Biochemist: The target is a cupin from Gammaproteobacteria.

Target sequence: MSIFHPERLPDLELVGYLHRWCVIPRSRGKNQYLHHILSGDEPVFHDHPWDFRSLILSGGYTEMTPEGPVERNPGDVYDKTATDLHYIATVKPDTWTMIFTGPTIRDWGFQIDGQWIAHEAYENRPLTAITRNGYDHDSM

Starting nanobody, numbered sequentially along the chain: QVQLQESGGGLVQAGGSLRLSCVASGRNIRLHRMVWFRQAPGKERKFVAAIGITDTKYAESVKGRFTISRDNAKNTVHLQMNSLKPEDTAVYYCHSFSTPSDEQYWGKGTQVTVSS

Predicted structure:
Amino acid sequence: MSIFHPERLPDLELVGYLHRWCVIPRSRGKNQYLHHILSGDEPVFHDHPWDFRSLILSGGYTEMTPEGPVERNPGDVYDKTATDLHYIATVKPDTWTMIFTGPTIRDWGFQIDGQWIAHEAYENRPLTAITRNGYDHDSM
Amino acid sequence: QVQLQESGGGLVQAGGSLRLSCVASGRNIRLHRMVWFRQAPGKERKFVAAIGITDTKYAESVKGRFTISRDNAKNTVHLQMNSLKPEDTAVYYCHSFSTPSDEQYWGKGTQVTVSS
């Protein structure tokens, strides 16, 4: 059951994962995104290039944090700073959120084996290193 | 800077087959979800097929006729299109992303024309 029916195609269509509509023109400044979330993230802690506030409009999800899982339900509002680590795990059907971002203030990346790795370096890492760590099947 | 280049389009009669390829450069796609979209003149682009690390998805209109596959060693994704119909006529675009990034990459497209 979907309660949102945007009239136009999403500005970003990441099939099976996330559809985004930019409520105001996207920039390196503040942004406002309407998200239809279809699945969780790769199960590796990551951060962001900006601070943000999330408003859960419908559905909901389990947010994983270093302090443990948090259930996010319709009506919830929460804030993150750019360096806060998380990933979204279980996503309920018909999950819609609004995201209000601050300006881009840093590069972002993943926390792996106690080390922060920039997102481009993470994607280009050798396959052997992934297999040796044992997480390439679980985190992907 | 990731670049995607499609190939394999062309003119084919209904019932025929084509195999599209999308070669990526500038980044290893092994962790990416690779997607084919298509767009007919004057219409919105439409999803065709996707392949992630372990899963595939197909639009209902192509299930059983199209098969997506990947060759990570060649940094390439393929779309095998069988039993082609005139309504499959479109420009086919390769698309790539990985989670949780919001960066996405598009190829320039390859024309597929199916005549009766």
């Amino acid at each position: 059951m979907s309660i949102f029916h945007p009239e136009r195609l999403p500005d970003l269509e990441l099939v099976g994962y996330l559809h985004r509509w930019c409520v105001i023109p996207r920039s390196r400044g503040k942004n406002q995104y309407l998200h239809h979330i279809l699945s969780g993230d790769e199960p590796v802690f990551h951060d962001h290039p900006w601070d943000f506030r999330s408003l859960i409009l419908s559905g909901g999800y389990t947010e994983m944090t270093p302090e443990g899982p948090v259930e996010r339900n319709p009506g919830d509002v929460y804030d993150k700073t750019a360096t806060d680590l998380h990933y979204i795990a279980t996503v309920k059907p018909d999950t819609w959120t609004m995201i209000f971002t601050g300006p881009t203030i840093r590069d972002w990346g993943f926390q792996i084996d106690g080390q922060w790795i920039a997102h481009e370096a993470y994607e280009n890492r050798p396959l052997t290193a992934i297999t040796r760590n044992g997480y390439d099947h679980d985190s992907m | 800077q990731v670049q995607l280049q499609e190939s394999g389009g062309g003119l084919v009669q209904a019932g025929g087959s084509l195999r599209l390829s999308c070669v990526a450069s500038g980044r290893n796609i092994r962790l990416h979800r690779m997607v084919w979209f298509r767009q007919a003149p004057g219409k919105e682009r439409k999803f065709v097929a996707a392949i992630g690390i372990t899963d595939t998805k197909y639009a209902e209109s192509v299930k059983g006729r199209f098969t997506i596959s990947r060759d990570n060693a060649k940094n390439t994704v393929h779309l095998q299109m069988n039993s082609l119909k005139p309504e499959d006529t479109a420009v086919y675009y390769c698309h790539s992303f990985s989670t949780p990034s919001d960066e996405q990459y598009w190829g320039k497209g390859t024309q597929v024309t199916v005549s009766s």

Structural biologist: All structures and changes in binding here are computed predictions, and none has been confirmed by measurement.

Biochemist: What does P100V do in the binder's CDR3?

Structural biologist: Predicted binding is much weaker. The proline rests against target D41, H46, W108 and F110, whereas the valine variant has no reliable pose. The compact ring may both suit this largely aromatic patch and hold the loop in shape.

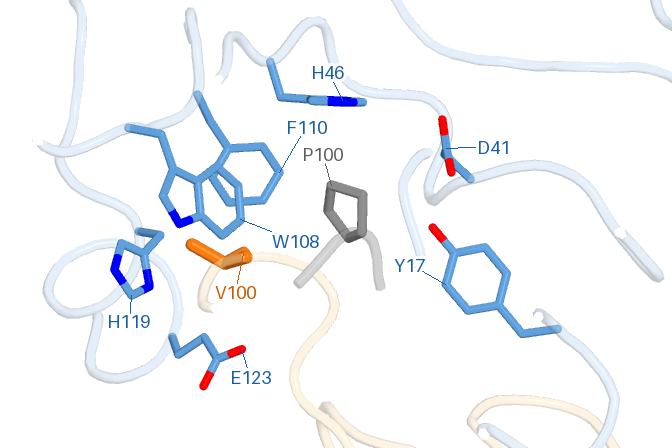
P100V overlaid on the parent's pose near target H46, W108 and F110, with the old side chain gray, the new one orange and target residues blue. In every panel, a dashed line is a polar contact in that particular model; the text counts only contacts that most of the models share.

Biochemist: How about H32G/K57F, in CDR1 and CDR2?

Structural biologist: That ranks far worse. Binder H32 hydrogen-bonds to target E123, while K57 only grazes target G16. Glycine cannot supply that side-chain bond, but the variant has no dependable pose, and neither substitution can be blamed individually.

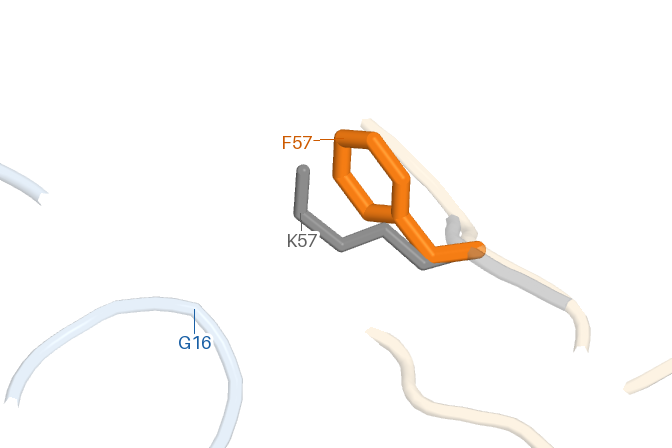
K57F overlaid on the parent's pose beside target G16.

Biochemist: And R27K, in CDR1?

Structural biologist: A predicted gain, making this the new parent. Arginine forms salt bridges with target E120 and E123; lysine keeps the one to E123 and lies against that residue. Elsewhere, binder R33 gains a salt bridge to target E42 and a hydrogen bond to the G40 backbone, and binder R30 no longer sits near the positive target R125. The benefit may come from these wider adjustments.

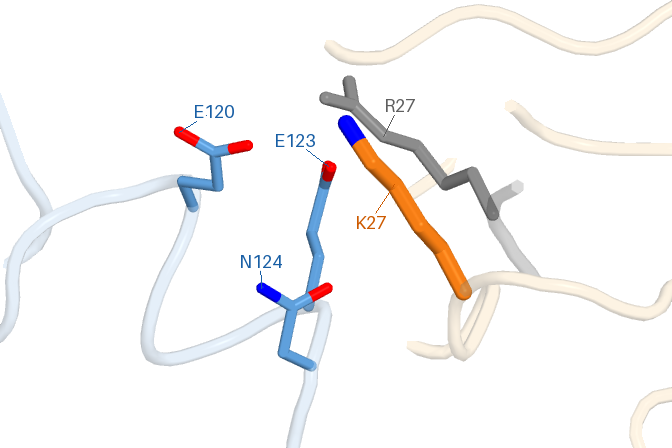
R27K with target E120, E123 and N124.

Biochemist: What happens with T99H, in CDR3?

Structural biologist: Predicted binding is sharply reduced. Threonine touches target Y17 and D41 and hydrogen-bonds to the E42 backbone. Histidine retains only Y17, and binder R33 loses its bonds to target S39 and G40. The ring is probably too bulky for this spot.

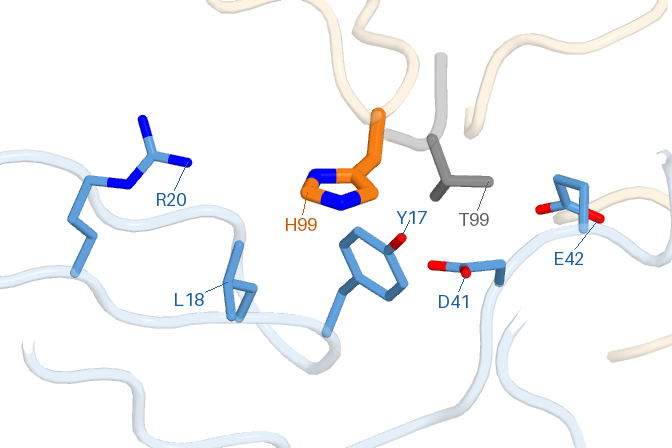
T99H with target Y17, D41 and E42.

Biochemist: L31V shortens a hydrophobic side chain in CDR1. How does it fare?

Structural biologist: It ranks far worse. Leucine spans target F110 and Y122, but valine reaches only Y122. Hydrogen bonds from binder N28 and R33 also disappear, suggesting that leucine's reach helps seat the whole loop.

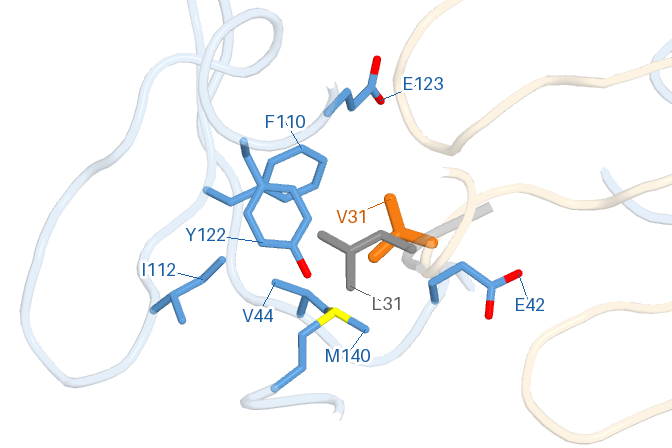
L31V with target F110, I112 and Y122.

Biochemist: What about I53L/F97Y, in CDR2 and CDR3?

Structural biologist: By the model, that variant is much less likely to bind. In the parent, binder I53 contacts target E42 and P43, and binder F97 lies against target L14 and Y17. No trustworthy pose emerges for the variant. The added hydroxyl might be awkward in a hydrophobic contact, but this pair alone cannot establish that.

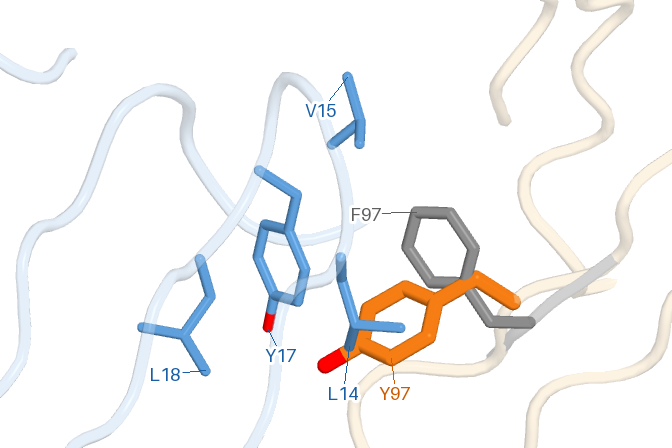
F97Y overlaid on the parent's pose near target L14 and Y17.

Biochemist: D102T removes a charge from CDR3. What follows?

Structural biologist: Predicted binding is stronger, and the substitution is carried forward. Aspartate touches target L12 and forms salt bridges with R20 and R26. Threonine gives up the bridges, keeps L12, adds M140 and hydrogen-bonds to the S139 backbone. Binder P100 and S101 also engage that end of the target. Close packing and backbone bonds appear to outweigh the lost charge pairing.

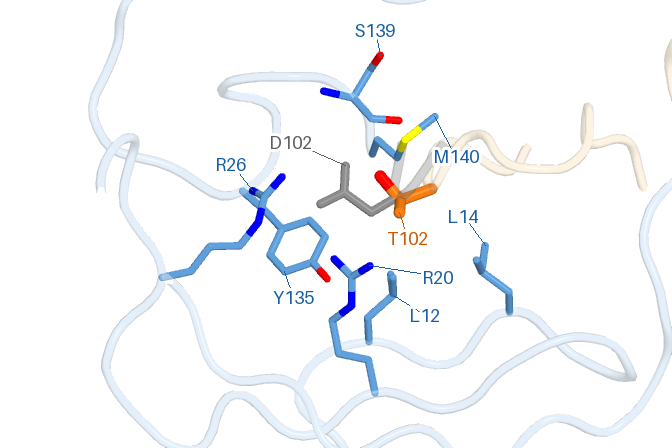
D102T with target L12, R20, R26, S139 and M140.

Biochemist: And S98Y, in the same loop?

Structural biologist: Predicted binding is essentially unchanged, so the parent stays. Serine just brushes target F110 and E123. Tyrosine lies against both, plus W108 and H119, and hydrogen-bonds to H119. There is room for a larger residue, but the contacts don't explain why it brings no gain.

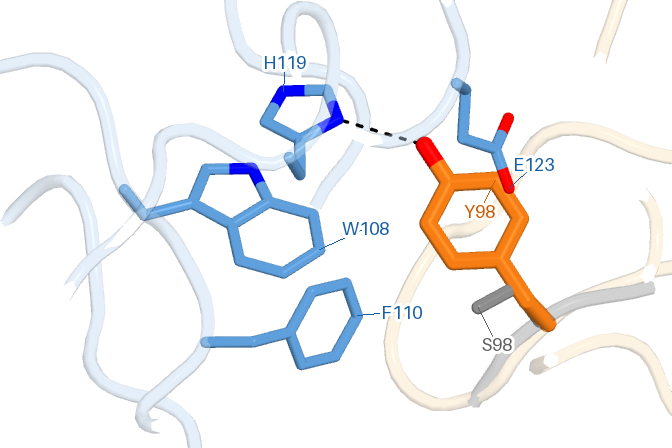
S98Y with target W108, F110, H119 and E123.

Biochemist: What does R33L do in CDR1?

Structural biologist: It brings a large predicted loss. Arginine hydrogen-bonds to target S39 and the G40 backbone and forms a salt bridge with E42. Leucine's side chain can do none of this, which may be why the model cannot place the variant confidently.

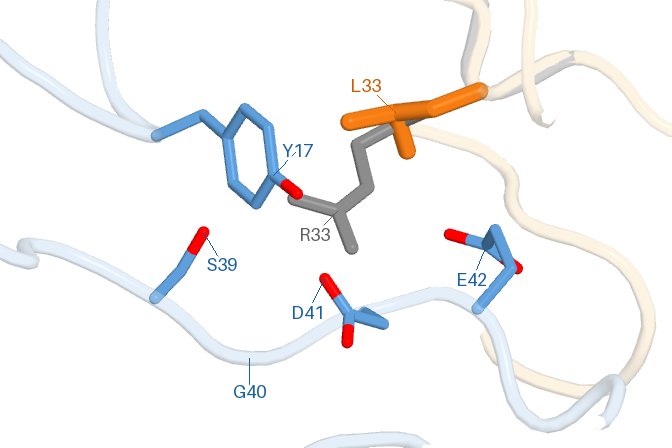
R33L overlaid on the parent's pose near target S39, G40 and E42.

Biochemist: What about I53L by itself?

Structural biologist: It ranks about level and is not kept. Both residues touch target E42 and bond to it through their own backbone, which needs no particular side chain. Leucine adds target P43, while binder S101 loses a bond to target S139. This tolerance points to F97Y as the likelier problem in the earlier pair, although the parent has since changed.

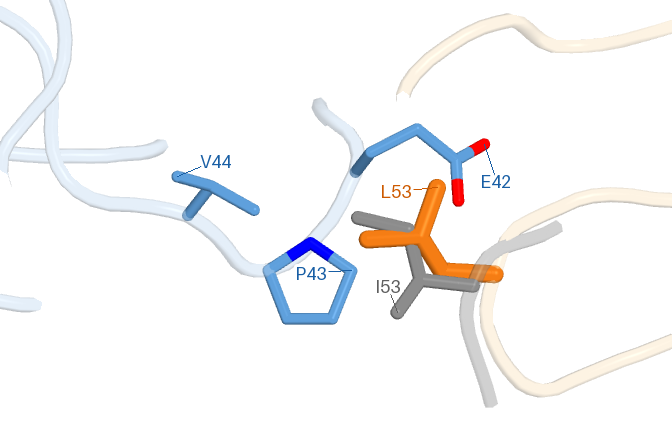
I53L with target E42, P43 and V44.

Biochemist: How does K27Y compare?

Structural biologist: Predicted binding is about the same, so lysine stays. It has a salt bridge to target E123 but also lies near the positive R125. Tyrosine sheds both the attraction and the repulsion while still touching R125, and the two effects may cancel.

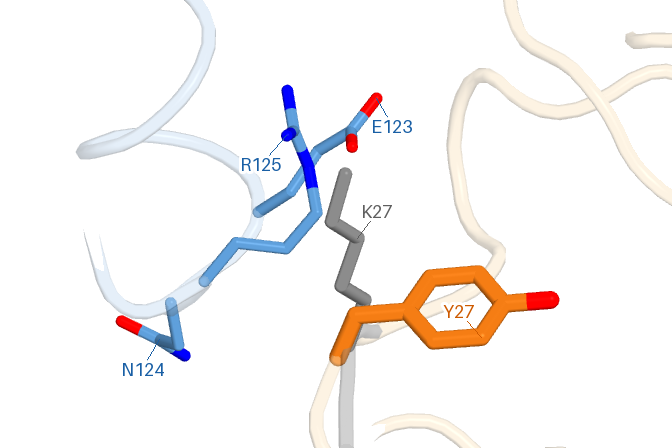
K27Y with target E123, N124 and R125.

Biochemist: And N28S/S98L, in CDR1 and CDR3?

Structural biologist: Predicted binding is improved, and both substitutions enter the parent. Binder N28 hydrogen-bonds to the backbone of target Y122 and E123, whereas S28 only skims Y122. At binder position 98, leucine replaces serine's glancing contacts with packing against target F110, Y122 and E123. Binder K27 and H32 trade their polar interactions with target E123 for backbone bonds to E120 and Y122, respectively. The hydrophobic filling plausibly helps, but the credit belongs to the pair.

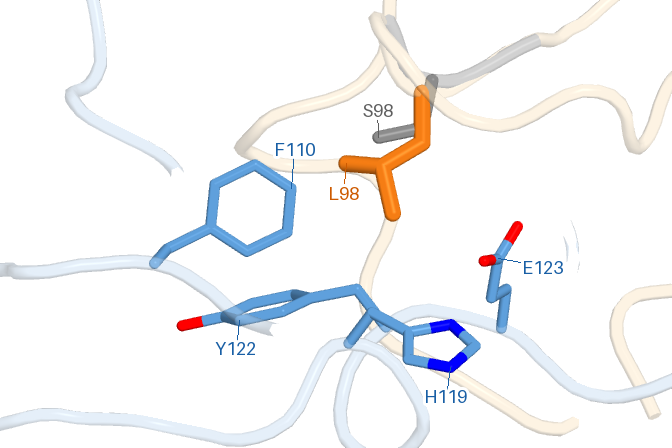
S98L with target F110, Y122 and E123.

Biochemist: What comes of T99V/Y105W, both in CDR3?

Structural biologist: Predicted binding is weaker. Valine preserves threonine's contacts with target Y17 and D41 but has no hydroxyl, and the bond to the E42 backbone goes. Tryptophan touches target E123 but loses tyrosine's bond to the N124 backbone. Either loss could matter.

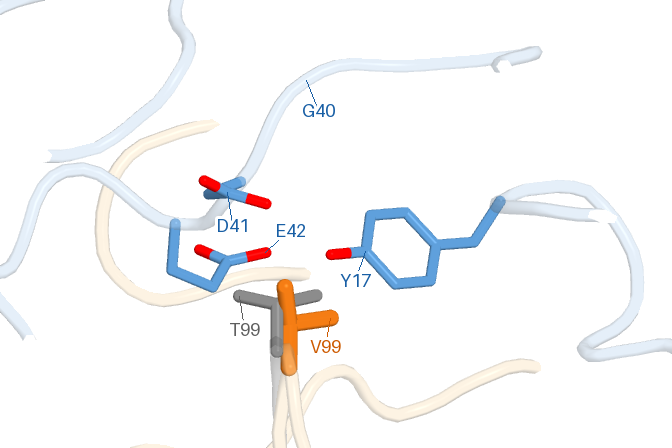
T99V with target Y17, D41 and E42.

Biochemist: And R30F/P100G, in CDR1 and CDR3?

Structural biologist: That ranks far below the parent. Binder R30 hydrogen-bonds to target Y122, while phenylalanine finds no lasting contact. Glycine makes backbone bonds to target Y17, S139 and M140 but forfeits proline's packing against H46, W108, F110 and M140. This fits the earlier hint that proline matters, though R30F may contribute too.

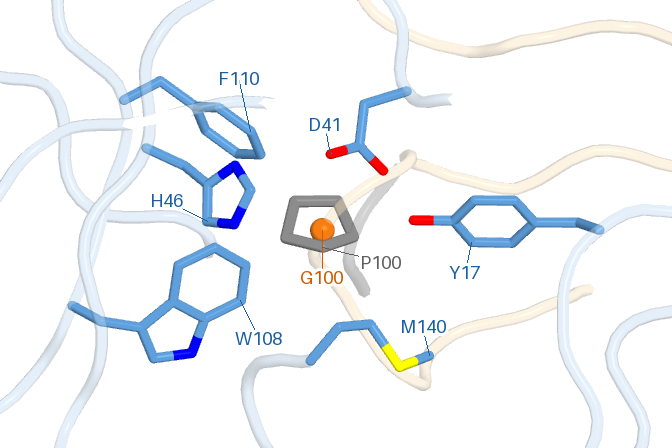
P100G with target Y17, H46, W108, F110 and M140.

Biochemist: What does G52Y do in CDR2?

Structural biologist: Predicted binding is much reduced. Glycine hardly meets target E42. Tyrosine hydrogen-bonds to it, but the binder shifts, and its K27, R30 and H32 lose their contacts with target Y122. Despite new contacts elsewhere, the ring seems too large for the parent's arrangement.

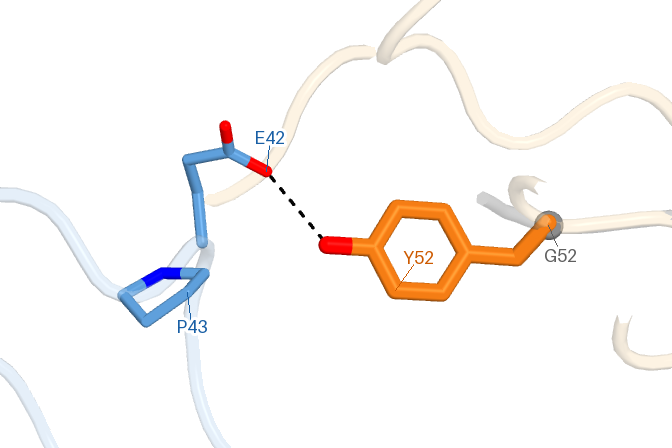
G52Y near target E42 and P43, with the parent overlaid on the variant's pose.

Biochemist: How does L98H fare?

Structural biologist: It is far less likely to bind, by the model. Of leucine's contacts with target F110, Y122 and E123, histidine keeps only F110. Binder K27 and H32 also lose their bonds to the target backbone. Tyrosine was tolerated here in an earlier parent, so histidine's polarity or shape is a likelier cause than bulk.

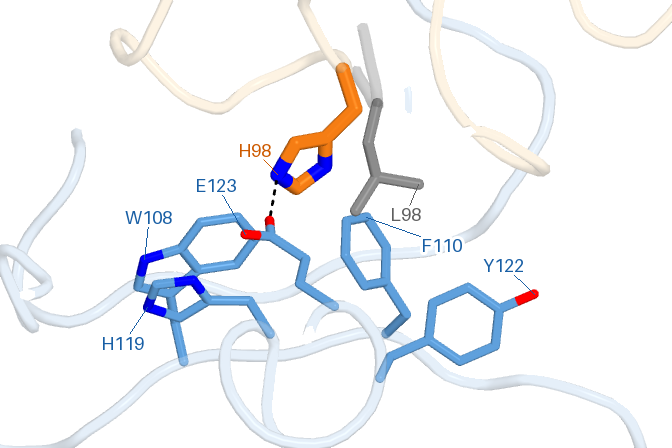
L98H with target F110, Y122 and E123.

Biochemist: What about R33N, which keeps a polar side chain?

Structural biologist: The predicted loss is large. Arginine engages target S39, G40 and E42, whereas asparagine makes no persistent contact and the binder shifts. Together with R33L, this suggests that the position needs arginine's length, charge or both.

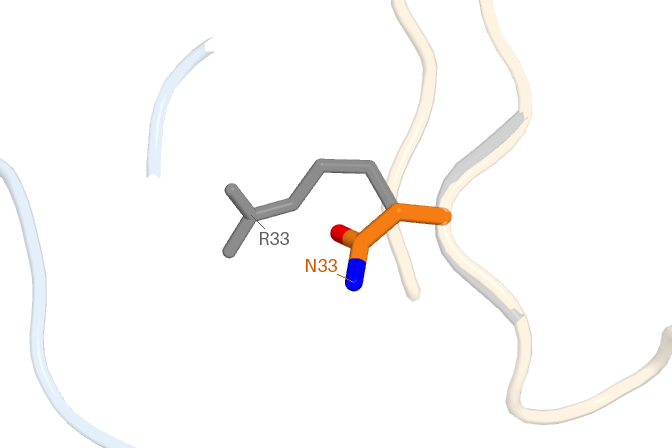
R33N with the parent overlaid on the variant's pose and no target residue close enough to draw.

Biochemist: And L98N?

Structural biologist: Predicted binding is much weaker. Asparagine is close to leucine in size, yet it keeps only target F110, losing Y122 and E123. Binder R30 also loses its bond to target Y122. As with histidine, a polar group seems a poor replacement for leucine between these aromatic rings.

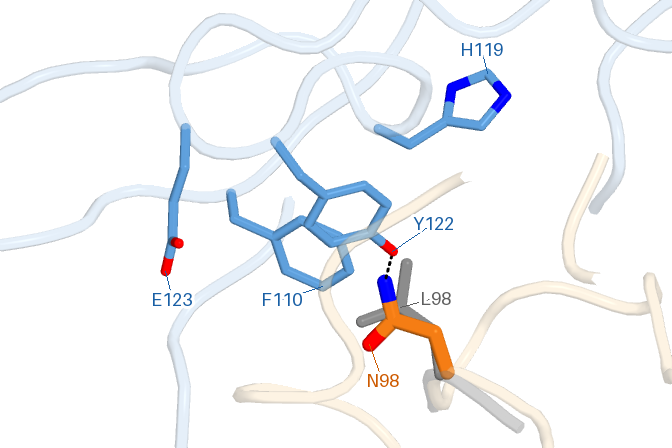
L98N with target F110, Y122 and E123.

Biochemist: Which design is best overall?

Structural biologist: The one carrying R27K/N28S/S98L/D102T. It ranks far better than the start, and its interface is predicted with confidence.

Final sequence: QVQLQESGGGLVQAGGSLRLSCVASGKSIRLHRMVWFRQAPGKERKFVAAIGITDTKYAESVKGRFTISRDNAKNTVHLQMNSLKPEDTAVYYCHSFLTPSTEQYWGKGTQVTVSS

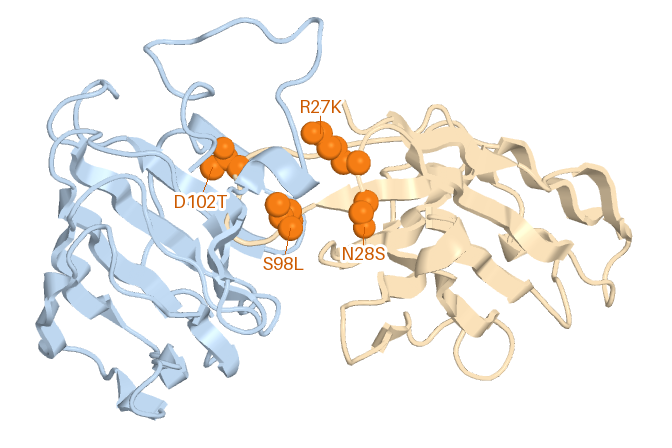
The final complex, with the target pale blue, the binder pale orange and side chains that differ from the start as orange spheres.

Biochemist: So what does this target want from a binder?

Structural biologist: The predictions favor close-fitting nonpolar side chains against its aromatic residues: binder L31 and L98 around target F110 and Y122, P100 against H46 and W108, and probably F97 against Y17.

They also favor precise polar contacts along target S39 to E42, from the long, positive R33 and the small, hydroxyl-bearing T99 of the binder. At binder position 102, threonine beside target S139 and M140 is preferred to aspartate, despite the latter's salt bridges. Binder position 27 does better with lysine than arginine and also accepts tyrosine, while 53 takes isoleucine or leucine. S28 is supported only alongside L98.

On the binder, the predictions argue against bulk at 52 or 99, shortening L31, exchanging L98 for histidine or asparagine, and replacing R33 or P100. They favor a new contact mainly when it leaves these anchors in place.